Substitutions in a nanobody modelled against a bacterial MmcQ-like protein

The starting design was a 123-residue nanobody, modelled against a largely helical surface of a bacterial MmcQ-like protein. Residues are numbered sequentially along each chain, without antibody-specific numbering. All structures and effects described here were computed, and none was confirmed by experiment.

Target sequence: MDFQQLRRYCLAKPGAIEDFPFGDDTHVIKVGGKMFALLTEKEQIPHISLKGEPEFSELLRAQYDAVKPGYHLNKRHWNTAEMDGSLPEEEVKGWIDLSYQLVVKGLKKAVRDELLM

Starting nanobody: QVQLQESGGGLVQAGGSLRLSCTASGRTSSIFVMGWFRQAPGKDREFVAAIYIGLDITDNAGSVKGRFTISRDNAKNTVYLQMNSLKPEDTAVYYCAARLLVYDAASPNSNYWGQGTQVTVSS

Predicted structure:
């Protein structure tokens, strides 16, 4: 997936919005005011940071060289994937879905119920 | 796409109980949340309860808190609304709704709706 494909996939999630709290080159994708994806691009290579359960995040880092701890984020829950062509596209989509769902699980009820509409 | 079929509506005395069912068919693996809305004559459709698939989370509107319980049969793509301590003001058409997690260019941001089932609570 290229940068725009990743960005569109994230923004298609119910209630997803884009924000730029760190400048125009860092795309923060939120649901209910909470980040579930952070997208950057360096030398035309996309990087996506995603939330996961700690054990699953460790498994991905062991499985894929292109997956590293999210050092600038809570590294127990956050990984950064370098989209260098080595990562299976359908698995990356699944990781985005899991990040989104984990963040929704942490939302307050009133915010979460707005997502149904 | 997804089809939703409600059942279990009817006439019940105040203080009684009723259980609604909603079965999903079609592309059900993408369902993110299922829930219930209701609409009384002359009023806007209002949220009743939701269950977030795979998250083990349920939410209820304040007006039905402690009286209504949403639950799911994981094996059957079916959600239930158990309605206890029913009041005449619970009289409405009850609609099942579902939203997908997957982008659909033909129906972006659209909820899928059932046809509705009538619940009438008599004094």
């Amino acid at each position: 997936m290229d940068f725009q494909q990743l960005r569109r996939y994230c923004l298609a999630k119910p209630g997803a919005i884009e924000d730029f709290p760190f400048g125009d080159d860092t795309h923060v994708i939120k649901v209910g005011g909470k980040m579930f994806a952070l997208l950057t691009e360096k030398e035309q290579i996309p990087h996506i940071s995603l939330k996961g359960e700690p054990e699953f995040s460790e498994l991905l880092r062991a499985q894929y060289d292109a997956v590293k701890p999210g050092y600038h984020l809570n590294k127990r829950h956050w990984n950064t994937a370098e989209m260098d062509g080595s990562l299976p596209e359908e698995e990356v989509k699944g990781w985005i879905d899991l990040s989104y769902q984990l963040v929704v699980k942490g939302l307050k009820k009133a915010v979460r119920d707005e997502l149904l509409m | 796409q997804v089809q939703l079929q409600e059942s279990g509506g009817g006439l019940v005395q105040a203080g009684g109980s009723l259980r609604l069912s909603c079965t999903a068919s079609g592309r059900t693996s993408s369902i993110f949340v299922m829930g219930w809305f209701r609409q009384a004559p002359g009023k806007d459709r209002e949220f009743v309860a939701a269950i977030y698939i795979g998250l083990d989370i349920t939410d209820n509107a304040g007006s039905v808190k402690g009286r209504f319980t949403i639950s799911r049969d994981n094996a059957k793509n079916t959600v239930y609304l158990q309605m206890n301590s029913l009041k005449p003001e619970d009289t409405a058409v009850y609609y099942c709704a579902a939203r997908l997690l997957v982008y659909d260019a033909a129906s972006p941001n659209s909820n899928y709706w059932g046809q509705g089932t009538q619940v009438t609570v008599s004094s």

The nanobody's Phe32, in CDR1, rested on target Tyr100 and Val104. CDR2 lay along the target from Gln101 to Asp113, while CDR3 covered target Ala12 to Pro14 and reached Asp97, Tyr100 and Gln101. Framework residues Phe37 and Phe47 met target Met117 and Asp113, respectively. Each mutant was compared with the reference, the best design up to that point, which was initially this one.

Mutant 1 changed leucine 100 to phenylalanine and leucine 101 to valine, both in CDR3. Leu100 had grazed target Pro14, while Leu101 had lain against target Lys13, Asp97, Tyr100 and Gln101, with a backbone hydrogen bond to Lys13. Predicted binding was much weaker, and no reliable pose emerged. Valine may have been too short for this site, although the bulkier phenylalanine could also have contributed.

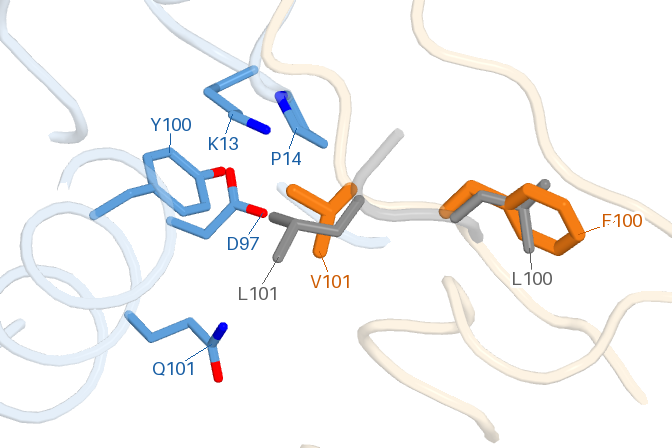
Leucine 100 to phenylalanine and leucine 101 to valine, overlaid on the reference pose near target Lys13, Pro14 and Tyr100, with old side chains gray, new ones orange and target residues blue. Here and below, any dashes link polar atoms that lie close in one sampled model; the text counts only contacts that most of the models share.

Mutant 2 combined leucine 55 to isoleucine, in CDR2, with leucine 101 to phenylalanine. Leu55 had touched target Gln101 and Lys105, and Leu101 the site around target Lys13. The modelled interaction got weaker. Ile55 kept the same partners, but Phe101 lost target Asp97 and the hydrogen bond to Lys13, suggesting that a ring fitted less well than leucine.

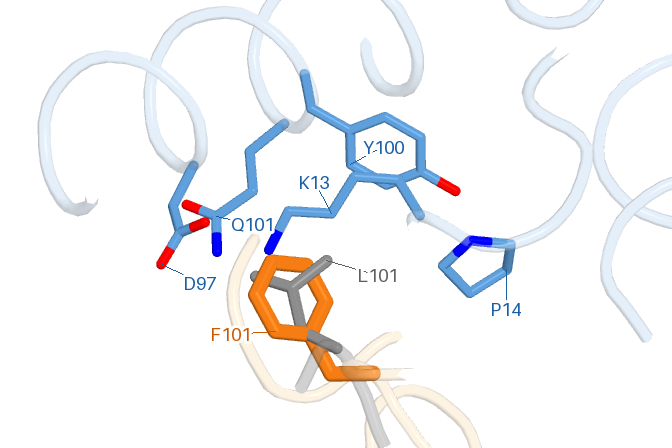
Leucine 101 to phenylalanine, with target Lys13, Asp97, Tyr100 and Gln101.

In mutant 3, the substitutions were threonine 58 to glycine in CDR2 and asparagine 111 to methionine in CDR3. Neither original residue had a persistent target contact. The pair was predicted to be harmful. Met111 reached target Leu116, and the nanobody's Asn60 gained a backbone hydrogen bond to target Lys109, so the contacts did not explain the loss. Glycine may have loosened the CDR2 strand.

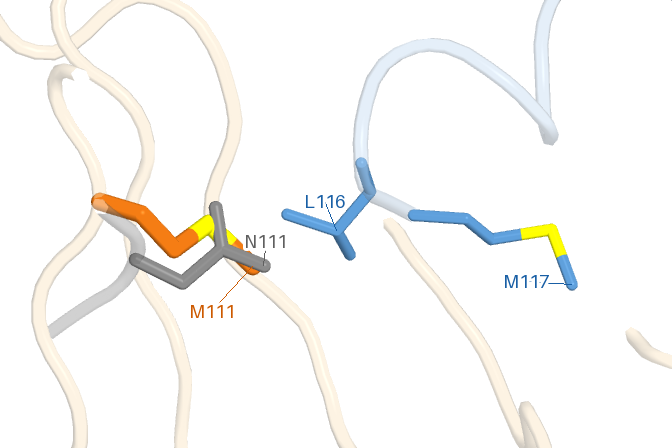
Asparagine 111 to methionine, with target Leu116 and Met117.

Mutant 4 changed leucine 55 to aspartate and threonine 58 to valine. Only the leucine had lain against the target, at Gln101 and Lys105. Predicted binding was far weaker, and the nanobody could not be placed with confidence. Despite the nearby lysine, a short, charged side chain was probably a poor replacement for nonpolar packing.

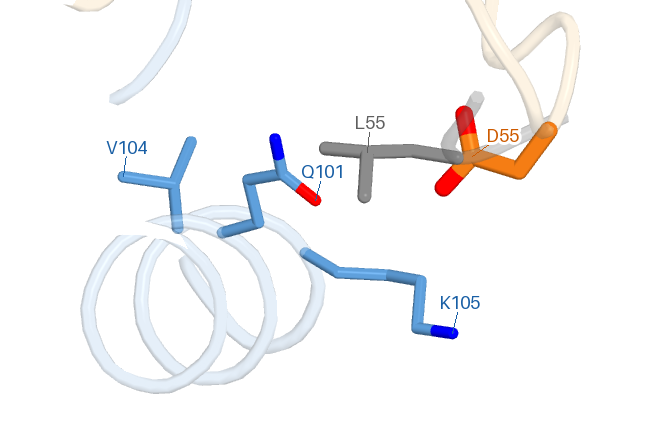
Leucine 55 to aspartate, with target Gln101, Val104 and Lys105.

Mutant 5 paired leucine 55 to tyrosine with arginine 99 to valine, in CDR3. The leucine had rested on target Gln101 and Lys105, and the arginine on target Pro14. Together they were predicted to be very harmful, leaving the pose uncertain. Tyrosine may have crowded the helix, or valine may have lacked the necessary reach.

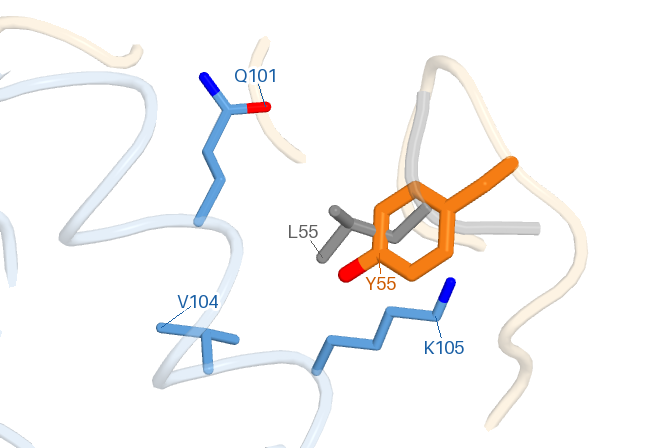
Leucine 55 to tyrosine, overlaid on the reference pose beside target Gln101, Val104 and Lys105.

Mutant 6 carried tyrosine 52 to tryptophan, in CDR2, and asparagine 111 to arginine. Tyr52 had leaned on target Arg112 and hydrogen-bonded to its backbone, whereas Asn111 had no regular partner. The pair was predicted to be harmless but no improvement, and was not retained. Trp52 lost the hydrogen bond and touched target Val104, Arg112 and Leu115. Arg111 lay against target Met117 and bonded to the backbone of Leu116 and Met117. These gains and losses may have balanced.

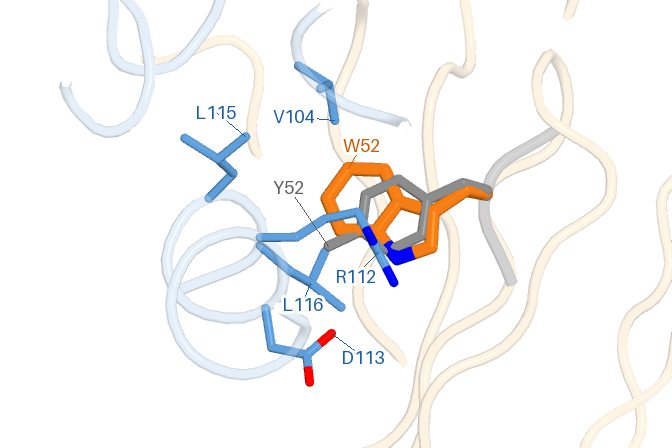
Tyrosine 52 to tryptophan, with target Val104, Arg112 and Leu115.

Mutant 7 again changed leucine 55 to tyrosine, now with leucine 100 to valine. Leu55 had covered target Gln101 and Lys105, and Leu100 had only brushed target Pro14. The modelled interaction got much weaker, with no dependable pose. The tyrosine shared with mutant 5 was the natural suspect, although it was never tested alone.

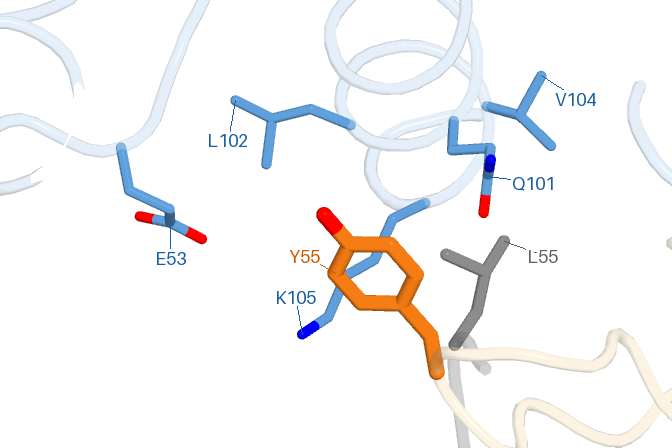
Leucine 55 to tyrosine, superimposed on the reference pose near target Gln101, Val104 and Lys105.

Mutant 8 changed phenylalanine 32 to leucine and arginine 99 to serine. The ring had sat on target Tyr100 and Val104, and the arginine on target Pro14. Predicted binding was much weaker, and the placement was unresolved. Both replacements were smaller and may have left nonpolar target surface uncovered.

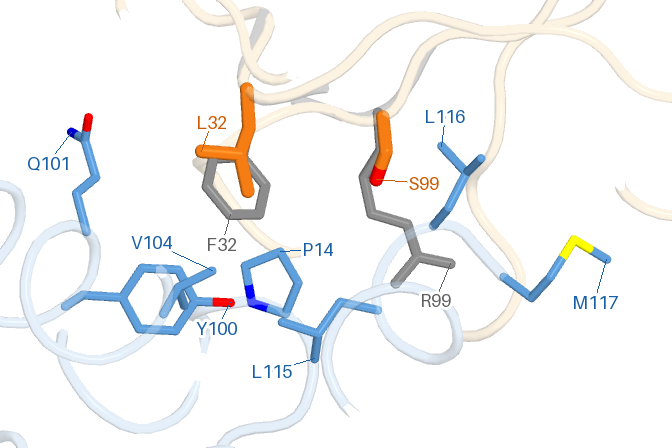
Phenylalanine 32 to leucine and arginine 99 to serine, overlaid on the reference pose with target Pro14, Tyr100 and Val104.

Mutant 9 altered CDR2 with isoleucine 57 to valine and aspartate 59 to tyrosine. Ile57 had contacted target Lys105 and Arg112. Asp59 had formed a salt bridge with that arginine and touched target Lys109 and the like-charged Asp113. The substitutions were predicted to be strongly harmful, and no credible pose was found. Losing the salt bridge and trimming the isoleucine plausibly outweighed any relief of charge repulsion.

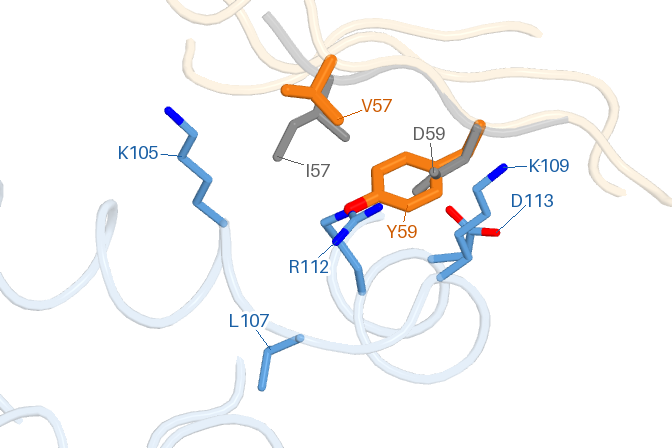
Isoleucine 57 to valine and aspartate 59 to tyrosine, overlaid on the reference pose with target Lys105, Lys109, Arg112 and Asp113.

Mutant 10 introduced tyrosine 52 to phenylalanine and arginine 99 to lysine. The tyrosine had packed and hydrogen-bonded against target Arg112, and the arginine had touched target Pro14. Predicted binding was stronger, and this became the reference. Phe52 lay on target Val104 and Arg112, and Lys99 reached target Leu115 and Leu116 as well as Pro14. In the nanobody, Phe32 also gained target Pro14 and Leu115, and Asn60 made a backbone hydrogen bond to target Lys109, while Leu101 lost its bond to target Lys13. Slimmer side chains may have allowed closer nonpolar packing, but neither substitution could be credited separately.

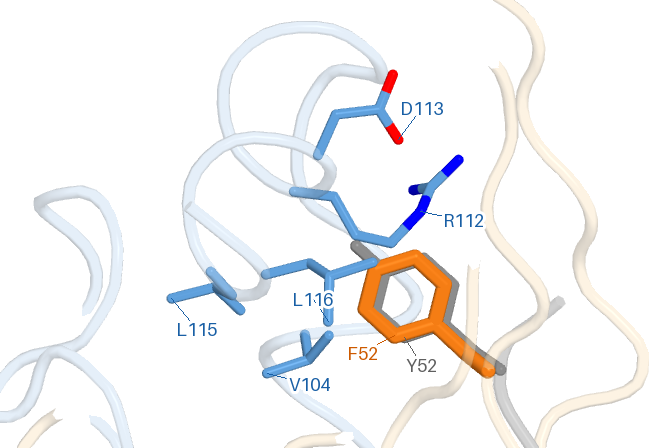
Tyrosine 52 to phenylalanine, with target Val104, Arg112 and Leu115.

Mutant 11 changed phenylalanine 32 to isoleucine and leucine 55 to isoleucine. Phe32 now spanned target Pro14, Tyr100, Val104 and Leu115, and Leu55 met target Gln101, Val104 and Lys105. The modelled interaction got far weaker and had no settled geometry. Since Ile55 had kept its contacts in mutant 2, loss of the broad aromatic ring seemed the likelier cause.

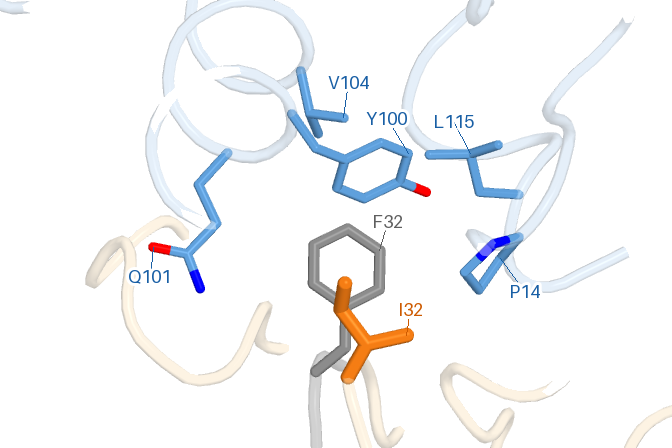
Phenylalanine 32 to isoleucine, with target Pro14, Tyr100, Val104 and Leu115.

Mutant 12 combined aspartate 59 to serine with leucine 101 to glycine. The aspartate had paired with target Arg112, and the leucine had lain on target Lys13, Asp97 and Tyr100. This was predicted to be very harmful, and no trustworthy pose remained. Removing both a charge pair and a nonpolar side chain probably loosened CDR2 and CDR3 together.

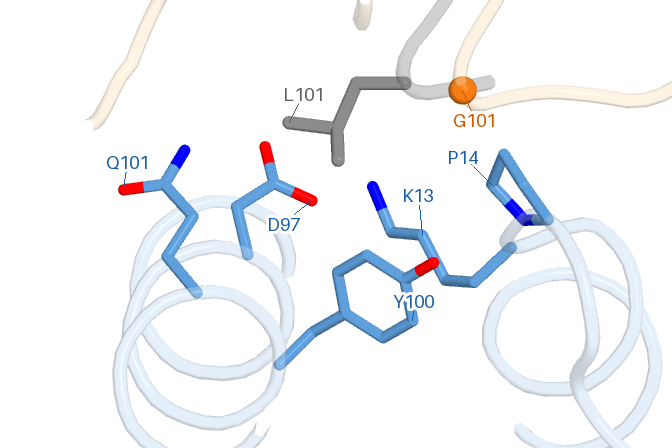
Leucine 101 to glycine, with target Lys13, Asp97 and Tyr100.

Mutant 13 changed glycine 54 to glutamate in CDR2 and tyrosine 103 to proline in CDR3. Gly54 had no lasting contact, while Tyr103 lay against target Ala12 and shared a backbone hydrogen bond with it. The pair was predicted to be helpful and was carried into the new reference. Glu54 only grazed target Gln101, and Pro103 stayed on Ala12 without the hydrogen bond. The nanobody's Leu101 recovered its bond to target Lys13, and Phe32 reached target Gln101. Proline may have stiffened CDR3 in a suitable shape, though its effect was not isolated.

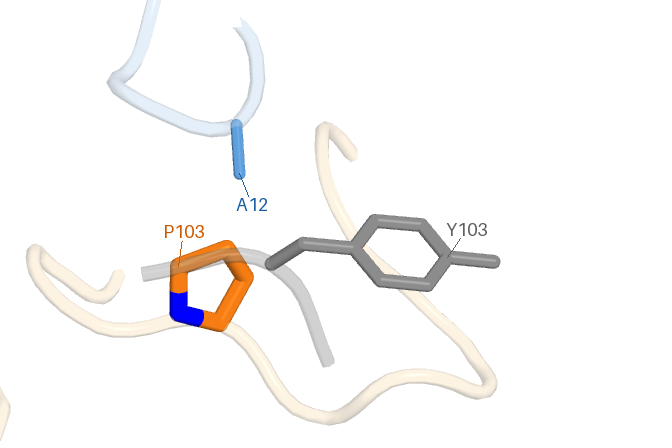
Tyrosine 103 to proline, with target Ala12.

In mutant 14, the substitutions were leucine 55 to histidine and leucine 101 to lysine. Leu55 had rested on target Gln101, Val104 and Lys105, and Leu101 on target Lys13, Asp97, Tyr100 and Gln101. Predicted binding was much weaker, without a convincing pose. Both sites probably preferred a nonpolar residue, and lysine would also have brought a like charge near Lys13.

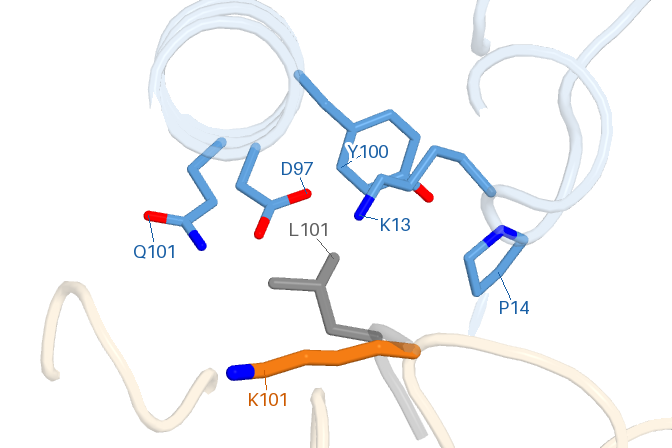
Leucine 101 to lysine, with target Lys13, Asp97, Tyr100 and Gln101.

Mutant 15 changed leucine 101 to proline and asparagine 111 to histidine. Leu101 had occupied the site around target Lys13, and Asn111 by now touched target Leu116 and bonded to its backbone. The modelled interaction got much weaker. His111 kept that bond and lay on target Met117, but Pro101 touched only target Pro14. The nanobody's Val102 gained a backbone bond to target Ala12, while Phe32, Phe52 and Leu55 lost target Gln101, Val104 and Lys105, respectively. Proline, lacking leucine's reach and backbone NH, may have shifted the whole interface.

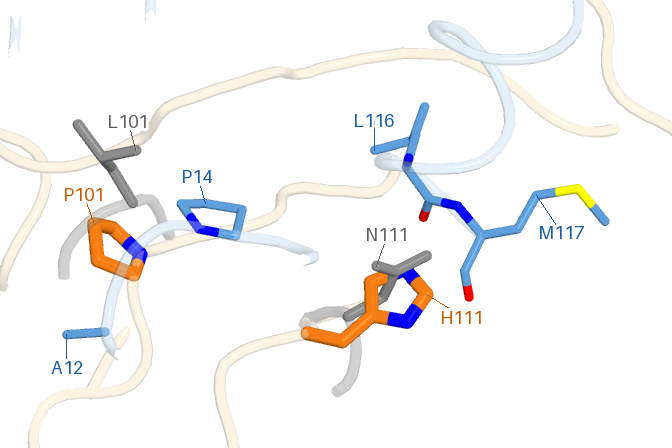
Leucine 101 to proline and asparagine 111 to histidine, with the old nanobody overlaid on the new pose near target Ala12, Pro14, Leu116 and Met117.

Mutant 16 paired phenylalanine 52 to aspartate with proline 108 to tyrosine, in CDR3. Phe52 had covered target Val104 and Arg112, and Pro108 had skimmed target Ala12. The pair was predicted to be highly harmful, and the pose was indeterminate. Aspartate probably could not replace a ring's packing, and tyrosine may have crowded the target's loop.

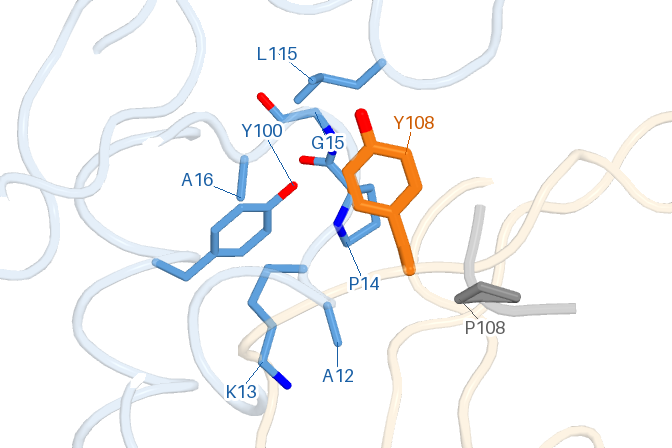
Proline 108 to tyrosine, overlaid on the reference pose with target Ala12, Lys13 and Pro14.

Mutant 17 changed leucine 55 to threonine and leucine 100 to isoleucine. The former leucine had contacted target Gln101, Val104 and Lys105, and the latter had lightly touched target Pro14. Predicted binding was far weaker, again with no reliable placement. Threonine may have been too short and polar, and branching near the backbone at position 100 may have disturbed CDR3.

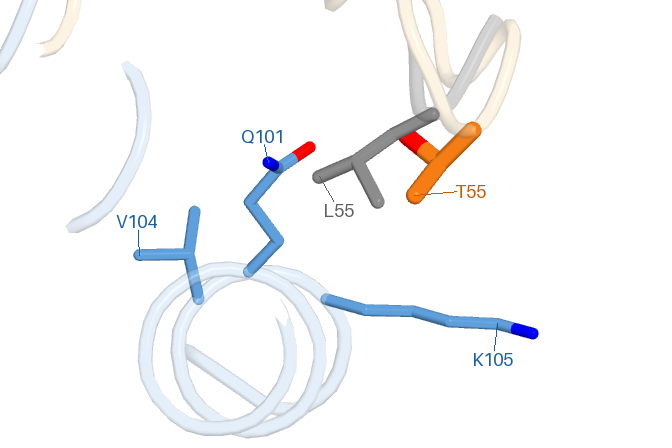
Leucine 55 to threonine, with target Gln101, Val104 and Lys105.

Mutant 18 changed proline 108 to glycine and asparagine 109 to arginine in CDR3. Pro108 had just reached target Ala12, and Asn109 target Pro14 and Gly15. The modelled interaction got stronger, and this became the reference. Neither new residue held a target contact. Instead, the nanobody's Ala97 met target Leu116, and Lys99 exchanged its packing on target Leu115 for hydrogen bonds to the backbone of Leu115 and Met117. Nanobody Asn111 let go of target Leu116. The benefit was probably indirect, arising from a rearranged CDR3.

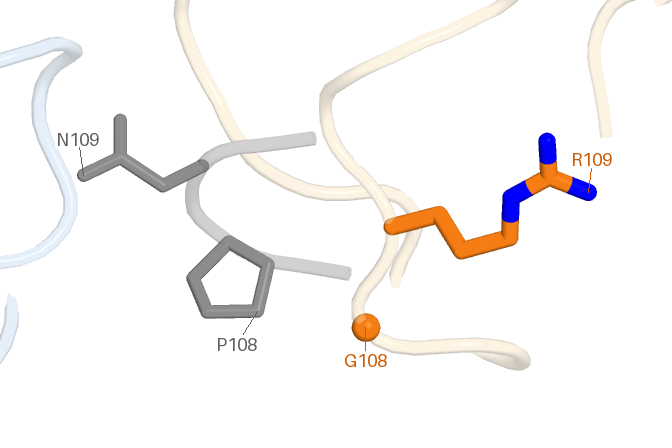
Proline 108 to glycine and asparagine 109 to arginine, with the old nanobody overlaid on the new pose and no target residue close enough to draw.

Mutant 18 was the best design overall, with a confidently modelled interface and much stronger predicted binding than the start. It carried Phe52, Glu54, Lys99, Pro103, Gly108 and Arg109.

Final nanobody: QVQLQESGGGLVQAGGSLRLSCTASGRTSSIFVMGWFRQAPGKDREFVAAIFIELDITDNAGSVKGRFTISRDNAKNTVYLQMNSLKPEDTAVYYCAAKLLVPDAASGRSNYWGQGTQVTVSS

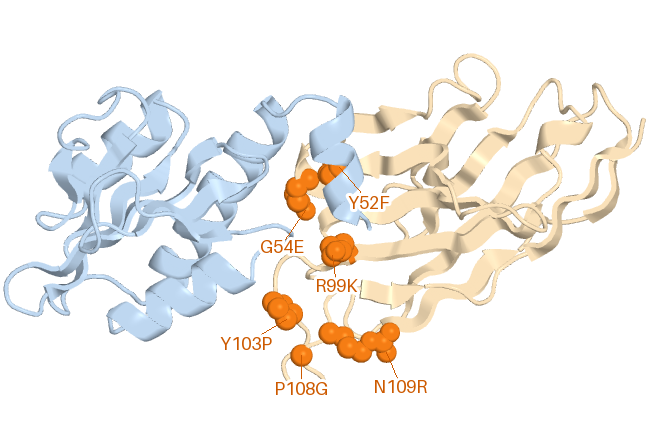
The final complex, with the target pale blue, the nanobody pale orange and side chains that differ from the start as orange spheres.

The predictions favored an interface built mainly on nonpolar packing, although paired substitutions left each individual preference an inference. They favored nanobody Phe32 across target Pro14, Tyr100, Gln101, Val104 and Leu115, and an aromatic ring at position 52 against target Val104 and Arg112. Leucine was preferred at nanobody position 55, on target Gln101, Val104 and Lys105, and at position 101, between target Lys13, Asp97, Tyr100 and Gln101. Nanobody Ile57 and an acidic residue at 59 suited target Arg112. The target's C-terminal end suited a long, basic residue at nanobody position 99, with lysine bonding to the backbone, while nanobody Val33, Phe37 and Ala97 covered target Leu116 and Phe47 met target Asp113.

The predictions disfavored replacing nanobody Leu55, Leu100 or Leu101, shrinking Phe32 or Ile57, removing the charge at 59 or the ring at 52, and placing a short residue at 99. The gains they favored came from conservative substitutions at the interface and changes around its edge that left the central side chains in place.